A tryptophan in a helical stretch of shikimate kinase, flanked by a proline and a leucine just upstream, is the most distinctive residue of the site considered here. The site also takes in a glycine-rich loop, a nonpolar patch built around a proline and a phenylalanine, and many charged side chains. The binder is a three-helix minibinder of 77 residues.

Target sequence: MKSICLIGFMGSGKTTIGKELAKALQVRYFDTDLEIERWKERKIPLIFEIEGENAFRTYEKEMLQRMPNENAVIATGGGIVENSDNRATLRNCFFVIHLNPTFEDIEDRLRNDETRPLWNQDRDAKLKLFHYRKNLYVECADIVIDIHKQTVAQTVENILHSIKSLRFGDNN

Starting binder: MSESEELTPEDRRLFREMSELEEEFEEEAERRGEVDEEFLRRFYEAMVERFAGRVKSLVVLFWLYYFYFRFVEELKQ

The two are predicted to dock like this:
């Protein structure tokens, strides 16, 4: 079975859904960010502080290339799609599932306390970034799974149904 | 290149502080053996208190929230 990569904006549940999906398929689970931290023996925020974002993006590209192309579920960072080489690797080497929240879903997760000053940035700029990244996710994805008002279990079931249809040559 | 900007020295300090906060809460979680909703709420409140008013870049804001979601999911395993 071709390995599955989960892509999507932060807060889309890639880790939780990815682990449950890997369990259901009886395959290994990987997280590219966690693998980078293990490889470099340093948490990503410290990589950013000491080496900068460009170093992290280099490690991210290398880690994606090291992921198994078969029999795994791989969760990726929300920004992995920014690099065109990564988009090509995703399209060529993996079955890519875009976990698709609404912008409202992201806002709710980032504003679940009414006194959330961190989220107090320009809403138009946030919306532009969301749509920009969404276009990149759509470019890479083999399927899109809407997660709005879905439980983890419902989302995993929808993924399994879609995969089963492709295995038997059905549409979708 | 990344989302069209270099990290400022203040941005780098924010990421260092995020790592320190994660380490502090990870050590407490290990001592407890499991985490509950109150623990997770304290972590988010500590994050807000530490970073509110200091984040000037949308890219840095999204990185901080990304680290938050990852850390919370890691703690729940």
């Amino acid at each position: 079975m071709k390995s599955i990569c989960l892509i999507g904006f932060m807060g889309s549940g890639k880790t939780t859904i990815g682990k449950e999906l890997a369990k259901a398929l009886q395959v290994r689970y990987f997280d590219t960010d966690l693998e980078i931290e293990r490889w470099k023996e340093r948490k990503i925020p410290l990589i950013f502080e000491i080496e900068g974002e460009n170093a992290f993006r280099t490690y991210e590209k290398e880690m994606l290339q090291r992921m198994p192309n078969e029999n795994a579920v791989i969760a990726t960072g929300g920004g992995i799609v920014e690099n065109s080489d990564n988009r090509a690797t995703l399209r060529n080497c993996f079955f890519v599932i875009h976990l698709n929240p609404t912008f409202e879903d992201i806002e709710d997760r980032l504003r679940n306390d009414e006194t959330r000053p961190l989220w107090n940035q320009d809403r138009d700029a946030k919306l532009k970034l969301f749509h920009y990244r969404k276009n990149l996710y759509v470019e890479c994805a083999d399927i899109v799974i809407d997660i709005h008002k879905q439980t983890v279990a419902q989302t995993v079931e929808n993924i399994l149904h879609s995969i089963k249809s492709l295995r038997f040559g059905d549409n979708n | 290149m990344s989302e069209s900007e270099e990290l400022t020295p203040e941005d780098r300090r924010l990421f260092r502080e995020m790592s320190e906060l994660e380490e502090e809460f990870e050590e407490e979680a290990e001592r407890r053996g499991e985490v509950d909703e109150e623990f997770l709420r304290r972590f988010y409140e500590a994050m807000v208190e530490r970073f509110a008013g200091r984040v000037k870049s949308l890219v840095v804001l999204f990185w901080l929230y990304y680290f938050y979601f990852r850390f919370v999911e890691e703690l729940k395993q």

All structures and effects on binding are a prediction model's plausible estimates, and none has been measured. In the starting complex, binder helix 1 lies against target Pro45, Phe48 and Glu49, helix 2 meets target Leu118, and helix 3 spreads aromatic side chains across target Met10, Phe48, Leu110 and Trp119. Each mutant is made from the running best, and substitutions always refer to the binder.

The first mutant is Glu22Gln, in helix 1, where the glutamate only grazes target Pro45. The prediction is a large improvement on the starting design, and the substitution is carried forward. Gln22 rests against target Lys43, while binder Trp63 trades target Glu53 and Arg57 for Ile44, and binder Tyr68 reaches target Leu110. The benefit may come from this reseating of helix 3, since the local contact hardly explains it.

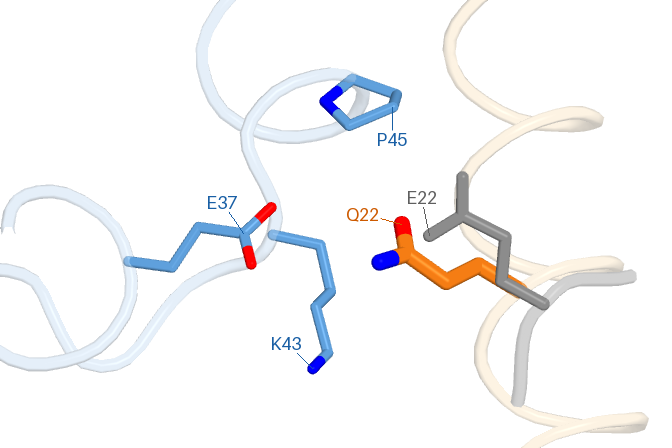
Glu22Gln beside target Glu37, Lys43 and Pro45, with the old side chain in gray, the new one in orange and target residues in blue. Here and below, any dashes link polar atoms that lie close in one sampled model; the description keeps to bonds found in a majority of the models.

Trp63Met replaces a helix 3 tryptophan that lies against target Ile44, Phe48 and Phe56. Here the substitution sharply lowers predicted binding. Met63 keeps target Ile44 and Phe48 and adds Pro45, but no longer reaches Phe56. A thin, flexible chain probably fills this aromatic patch less well than the broad indole ring.

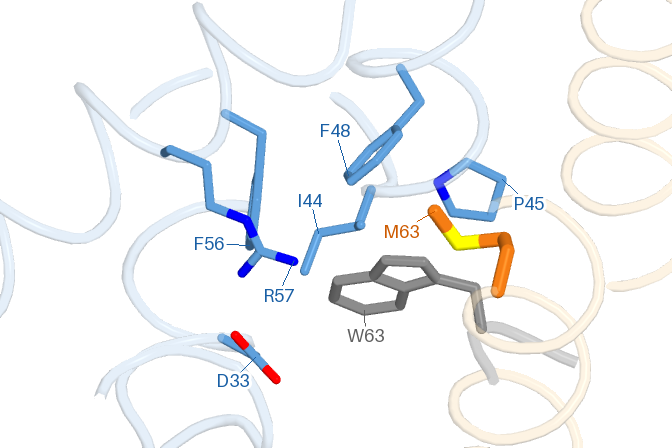
Trp63Met with target Ile44, Pro45, Phe48 and Phe56.

Glu3Asp/Leu7Gln/Arg41Lys alters the binder's N-terminal loop, where Glu3 brushes target Glu53 and Leu7 contacts target Phe48, along with a helix 2 arginine that has no steady partner. The variant shows much poorer predicted binding. It cannot be placed reliably on the target, so new contacts cannot be assigned. Losing a nonpolar neighbour of target Phe48 is a plausible cause, though the substitutions are not separated.

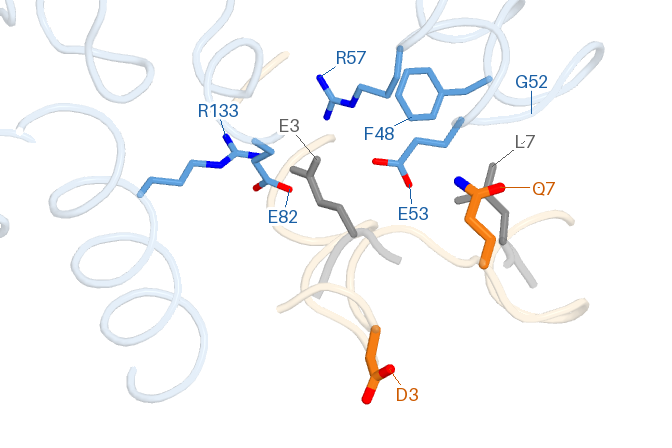
Leu7Gln and Glu3Asp with target Phe48, Glu53, Glu82 and Arg133.

Arg12Gln/Arg41Leu/Phe69Met changes each helix. Binder Arg12 hydrogen-bonds to the backbone of target Glu49, binder Arg41 has no lasting contact, and binder Phe69 sits among target Met10, Gly11, Ile106, Arg109 and Leu110. In the model, these substitutions render the binder far less sticky toward the target. No dependable binding mode emerges, perhaps because the hydrogen bond, the ring's packing or both are needed to hold it.

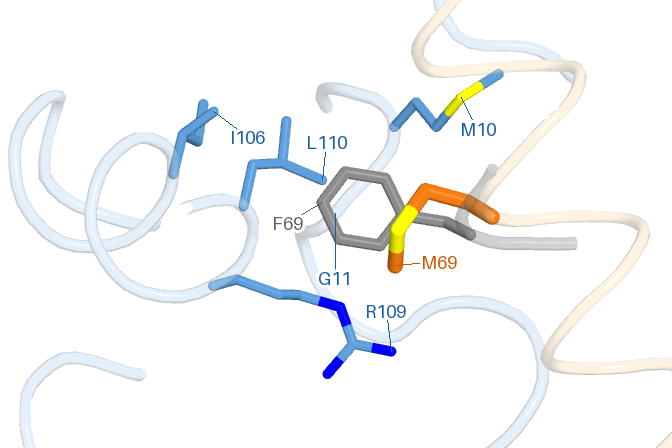
Phe69Met with target Met10, Gly11, Ile106, Arg109 and Leu110.

Leu58Ala/Phe62Arg falls early in helix 3, where the leucine touches target Ala125 and Leu129 and the phenylalanine touches target Phe9, Met10, Lys126 and Leu129. This is predicted to be a far poorer binder than the running best. Its position on the target becomes uncertain. Both substitutions remove nonpolar surface, and the arginine may also be repelled by target Lys126 and Arg133.

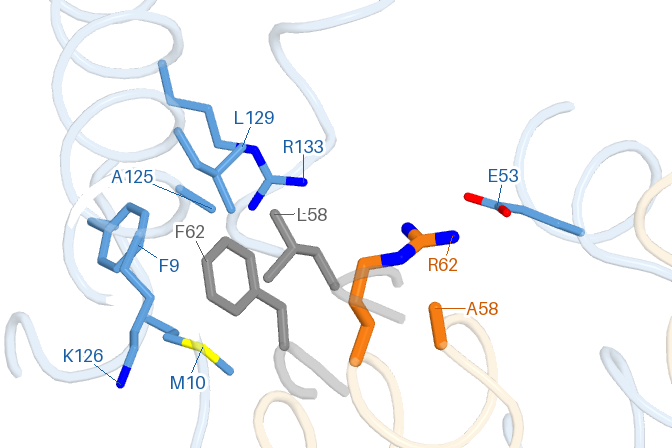
Phe62Arg and Leu58Ala with target Phe9, Met10, Ala125, Lys126, Leu129 and Arg133.

Tyr65Glu puts an acid in place of a helix 3 ring that contacts target Leu110 and Trp119. Computed binding shows essentially no change from the running best, and the tyrosine stays. Glu65 retains both neighbours, adds target Met10 and forms a salt bridge with target Lys126. The new ion pair may be offset by losses elsewhere, including the hydrogen bond from binder Glu73 to target Thr16.

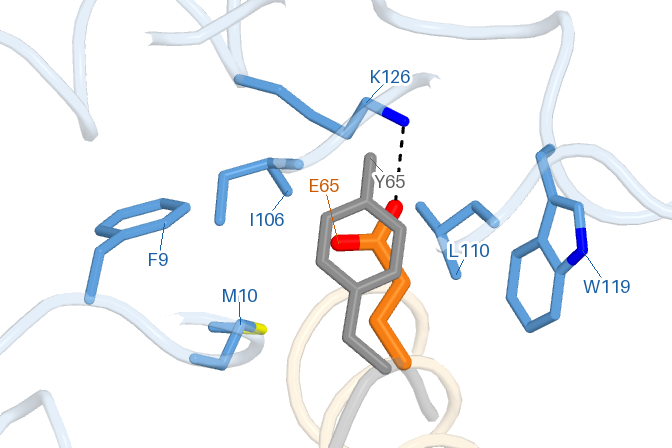
Tyr65Glu with target Met10, Leu110, Trp119 and Lys126.

Tyr44Arg/Tyr65Glu pairs that substitution with one in helix 2, where Tyr44 skims target Asn112 and Glu114. Here the pair keeps predicted binding about steady and is not retained. Arg44 lies along target residues 113 to 115 and forms a salt bridge with Asp113, while binder Glu65 again pairs with target Lys126. Such bridges may do little more than repay the cost of taking charged groups out of water.

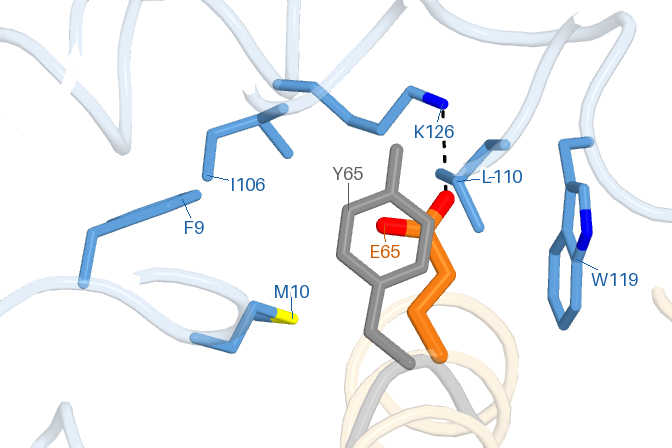
Tyr65Glu in the double mutant, with target Met10, Leu110, Trp119 and Lys126.

Ala52Glu/Phe62Glu/Tyr66Glu introduces three acids. Binder Ala52, in a loop, lightly touches target Pro117 and Leu118; binder Phe62 contacts target Phe9, Met10, Lys126 and Leu129; and binder Tyr66 hydrogen-bonds to target Asp33. The variant shows better predicted binding and becomes the running best. Glu62 keeps target Met10 and gains a salt bridge with target Arg133, Glu52 settles against target Pro117, and Glu66 only grazes target Met10 and Gly78. Charge pairing at position 62 is an attractive explanation, but no substitution can be credited alone.

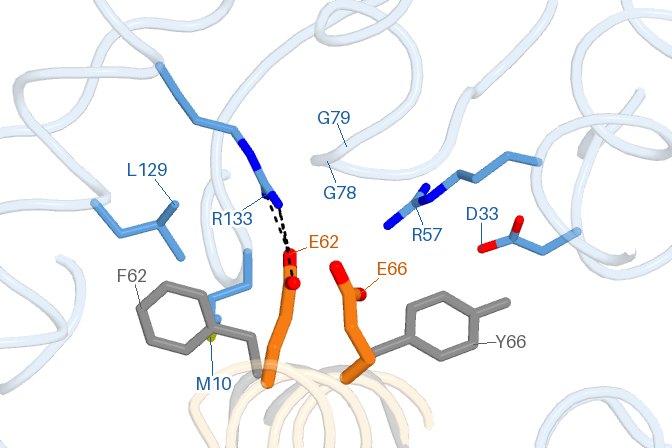
Phe62Glu and Tyr66Glu with target Met10, Asp33, Gly78, Leu129 and Arg133.

Leu7Met/Glu62Leu exchanges the leucine on target Phe48 and the newly installed glutamate that pairs with target Arg133. The pair is expected to leave the binder much less sticky toward the target. The model finds no convincing placement. Loss of the salt bridge may matter now that the original rings at binder positions 62 and 66 are gone, although the change at position 7 could also be responsible.

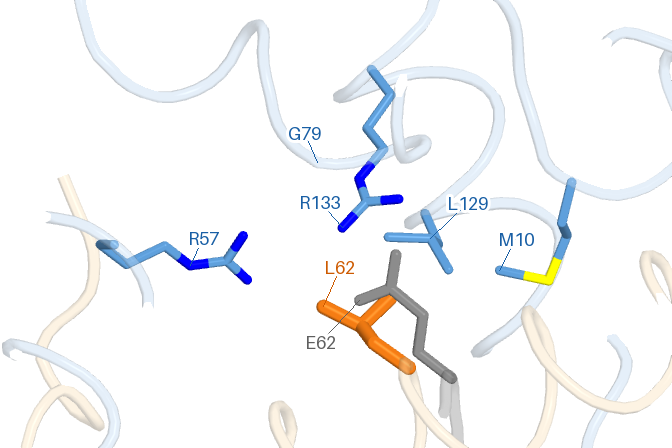
Glu62Leu with target Met10, Arg57, Leu129 and Arg133.

Leu61Pro/Phe69Trp affects a helix 3 leucine lying against target Asp122 and Lys126, and the phenylalanine lodged by target Met10, Gly11, Ile106, Arg109 and Leu110. The result is likely, by prediction, a far poorer binder than the running best. No well-defined complex is obtained. Proline lacks the backbone hydrogen that a helix uses and may distort helix 3, while tryptophan may be too bulky for its site.

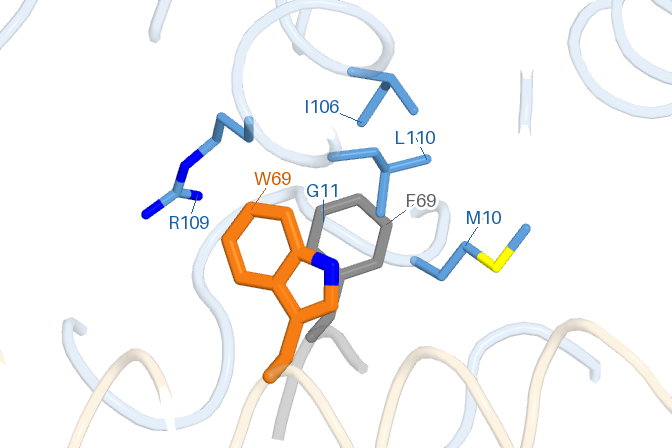
Phe69Trp with target Met10, Gly11, Ile106, Arg109 and Leu110.

In Glu5Leu/Trp63Tyr/Leu75Tyr, the original glutamate brushes target Glu53, the tryptophan covers target Ile44, Phe48 and Phe56, and the leucine has no regular contact. Modelled binding shows a large regression from the running best. Tyr63 touches target Ile44 and Pro45 but neither phenylalanine, and binder Phe67 loses target Pro45. The two loop positions remain peripheral, so the smaller ring at 63 is the likeliest cause, in agreement with Trp63Met.

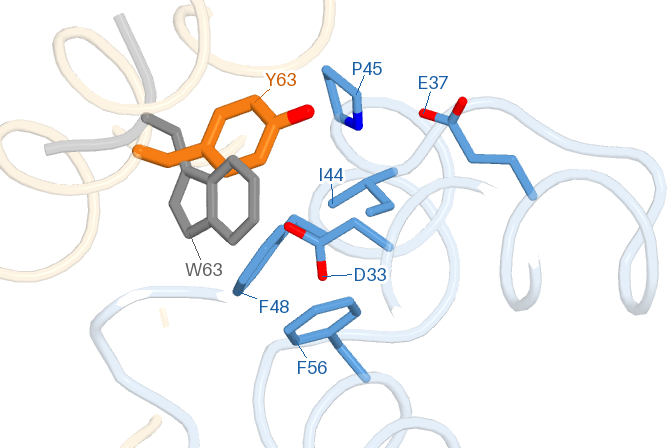
Trp63Tyr with target Ile44, Pro45, Phe48 and Phe56.

Phe67Tyr/Arg70Gln/Glu73Gln lies toward the end of helix 3. The phenylalanine contacts target Pro45, the arginine forms a salt bridge with target Glu37, and the glutamate hydrogen-bonds to the backbone of target Thr15 and Thr16 and to the Thr16 side chain. Here the substitutions greatly lower predicted binding. Tyr67 stays on the proline, but Gln70 loses steady contact and Gln73 touches target Thr15 without the hydrogen bonds. Neutral amides apparently cannot stand in for one or both charges.

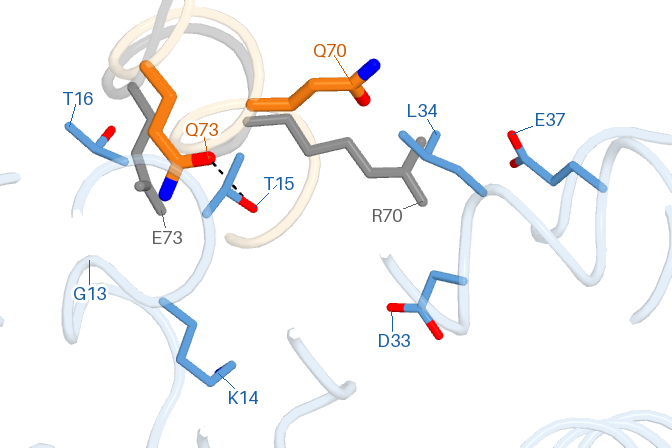
Glu73Gln and Arg70Gln with target Gly13, Thr15, Thr16 and Glu37.

Leu58Arg/Leu61Ile/Glu62Arg replaces the leucine on target Leu129, the leucine on target Asp122 and Lys126, and the glutamate paired with target Arg133. The variant shows far poorer computed binding. Its orientation on the target is unresolved. Arginines facing a basic surface would be expected to repel it, as suggested for Phe62Arg, and the branched isoleucine may also suit the helix less well.

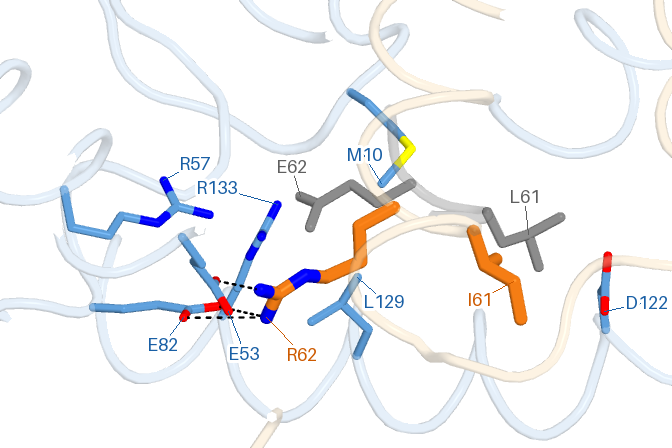
Glu62Arg and Leu61Ile with target Met10, Asp122, Leu129 and Arg133.

Ser19Gly/Tyr65Glu removes a helix 1 serine that skims target Lys43, Pro45 and Leu46. The tyrosine now contacts target Met10, Leu110, Leu118 and Trp119 and hydrogen-bonds to the Trp119 backbone. In the model, the pair renders the binder stickier toward the target, and both substitutions are carried forward. Glu65 keeps target Met10, Leu110 and Trp119 and bridges to Lys126, binder Tyr44 and Met47 gain contact with target Trp119, and Gly19 remains marginal. Because Tyr65Glu was neutral earlier, the gain may reflect the glycine, the altered background, or both.

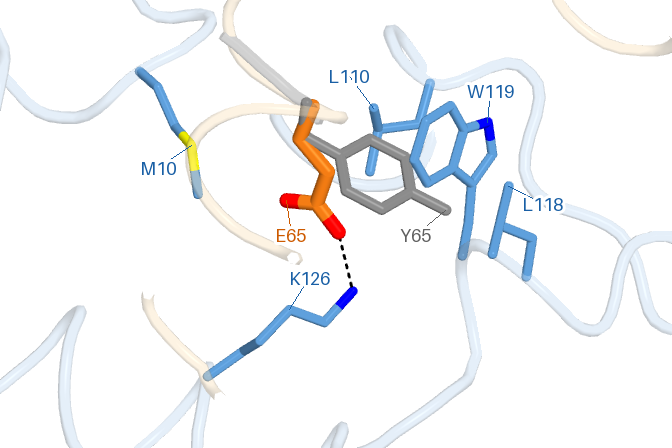
Tyr65Glu with target Met10, Leu110, Leu118, Trp119 and Lys126.

Ser4Pro/Asp11Glu/Trp63Met changes two residues without steady target contacts, together with the tryptophan on target Ile44, Phe48 and Phe56. It is predicted to be a poorer binder than the running best. Met63 retains only target Phe48, Pro4 grazes target Asn54, and Glu11 finds no partner. Reduced coverage of the aromatic patch probably explains the decline, since Trp63Met was also unfavourable alone.

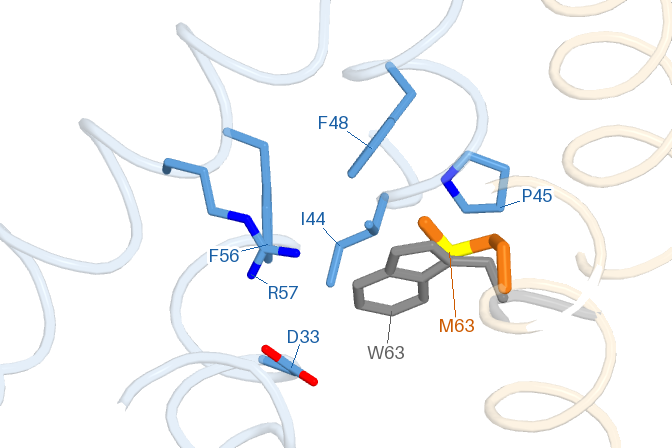
Trp63Met in the triple mutant, with target Ile44, Pro45, Phe48 and Phe56.

Met18Leu/Leu64Ile makes conservative exchanges at a helix 1 residue touching target Pro45 and a helix 3 residue touching target Trp119. The prediction is no appreciable change from the running best, and neither is kept. Both new side chains keep those partners, although binder Leu61 loses target Trp119. These positions seem to tolerate nonpolar residues of similar size.

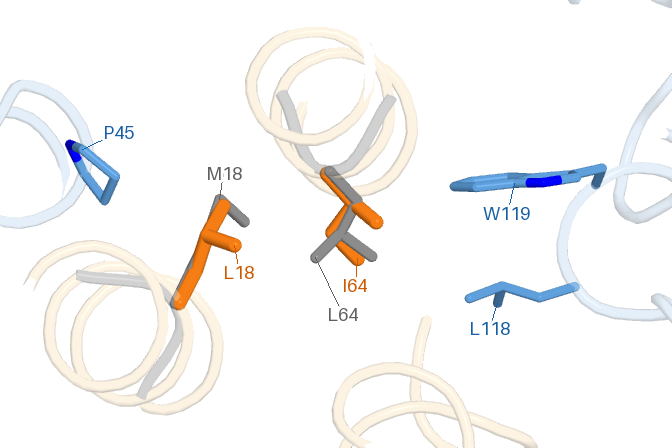
Leu64Ile and Met18Leu with target Pro45, Leu118 and Trp119.

Ser4Pro/Met18Leu combines the exchange beside target Pro45 with a proline in place of a loop serine that has no consistent contact. Here the pair holds predicted binding roughly steady, leaving the running best as it is. Pro4 meets target Glu53, Leu18 stays on target Pro45, and binder Tyr68 gains a hydrogen bond to target Arg116. The added contacts bring no evident benefit.

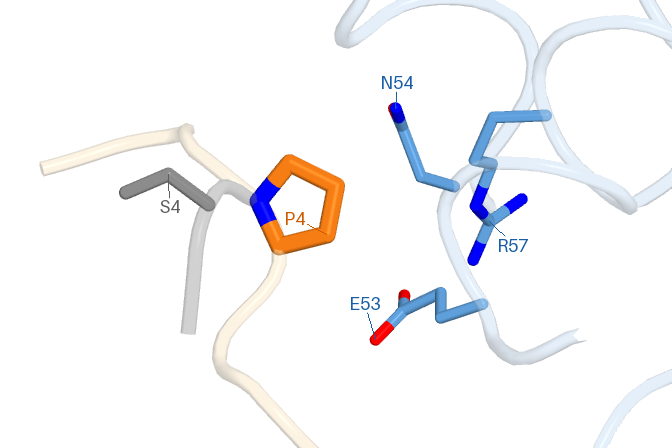
Ser4Pro, with the old binder laid onto the new pose, beside target Glu53, Asn54 and Arg57.

The best design overall carries Ser19Gly/Glu22Gln/Ala52Glu/Phe62Glu/Tyr65Glu/Tyr66Glu. It is predicted to bind far better than the starting design, and its interface is modelled with confidence.

Final binder: MSESEELTPEDRRLFREMGELQEEFEEEAERRGEVDEEFLRRFYEAMVERFEGRVKSLVVLEWLEEFYFRFVEELKQ

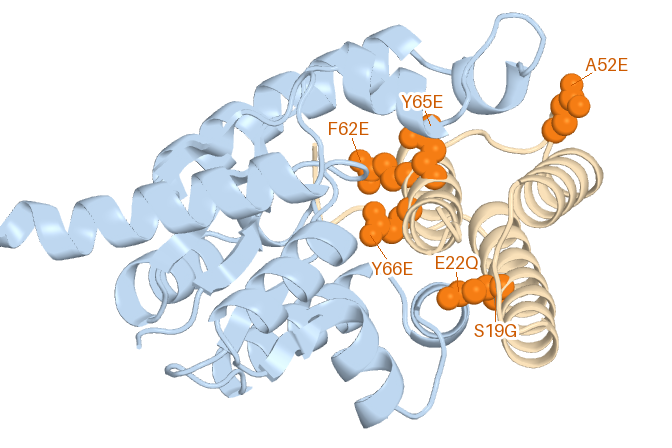
The whole final complex, with the target in pale blue, the binder in pale orange and the side chains that differ from the start as orange spheres.

Against this target, the predictions favour a helix 3 that combines large nonpolar side chains with well-placed charges. Binder position 63 prefers tryptophan, which spans target Ile44, Phe48 and Phe56. Phenylalanine appears to suit position 69, beside target Met10 and Leu110, although it was only replaced alongside other residues. Glutamates at 62 and 65 complement target Arg133 and Lys126, arginine at 70 pairs with target Glu37, and glutamate at 73 accepts hydrogen bonds from target Thr15 and Thr16. Binder Glu66 ends up near the like charge of target Asp33 and may simply be a passenger.

Around this core, the favoured design surrounds target Trp119 with binder Tyr44, Met47, Leu61, Leu64 and Tyr68. It covers target Pro45 and Phe48 with binder Leu7, Phe15, Met18 and Phe67, and holds target Glu49 with binder Arg12 and Arg16. Glutamine in place of glutamate at binder position 22 is the one gain shown in isolation. The predictions argue against a smaller side chain at 63 and, on the evidence of combined substitutions, against arginine at 58 or 62, proline within helix 3, replacing Leu7, and neutralising positions 70 and 73.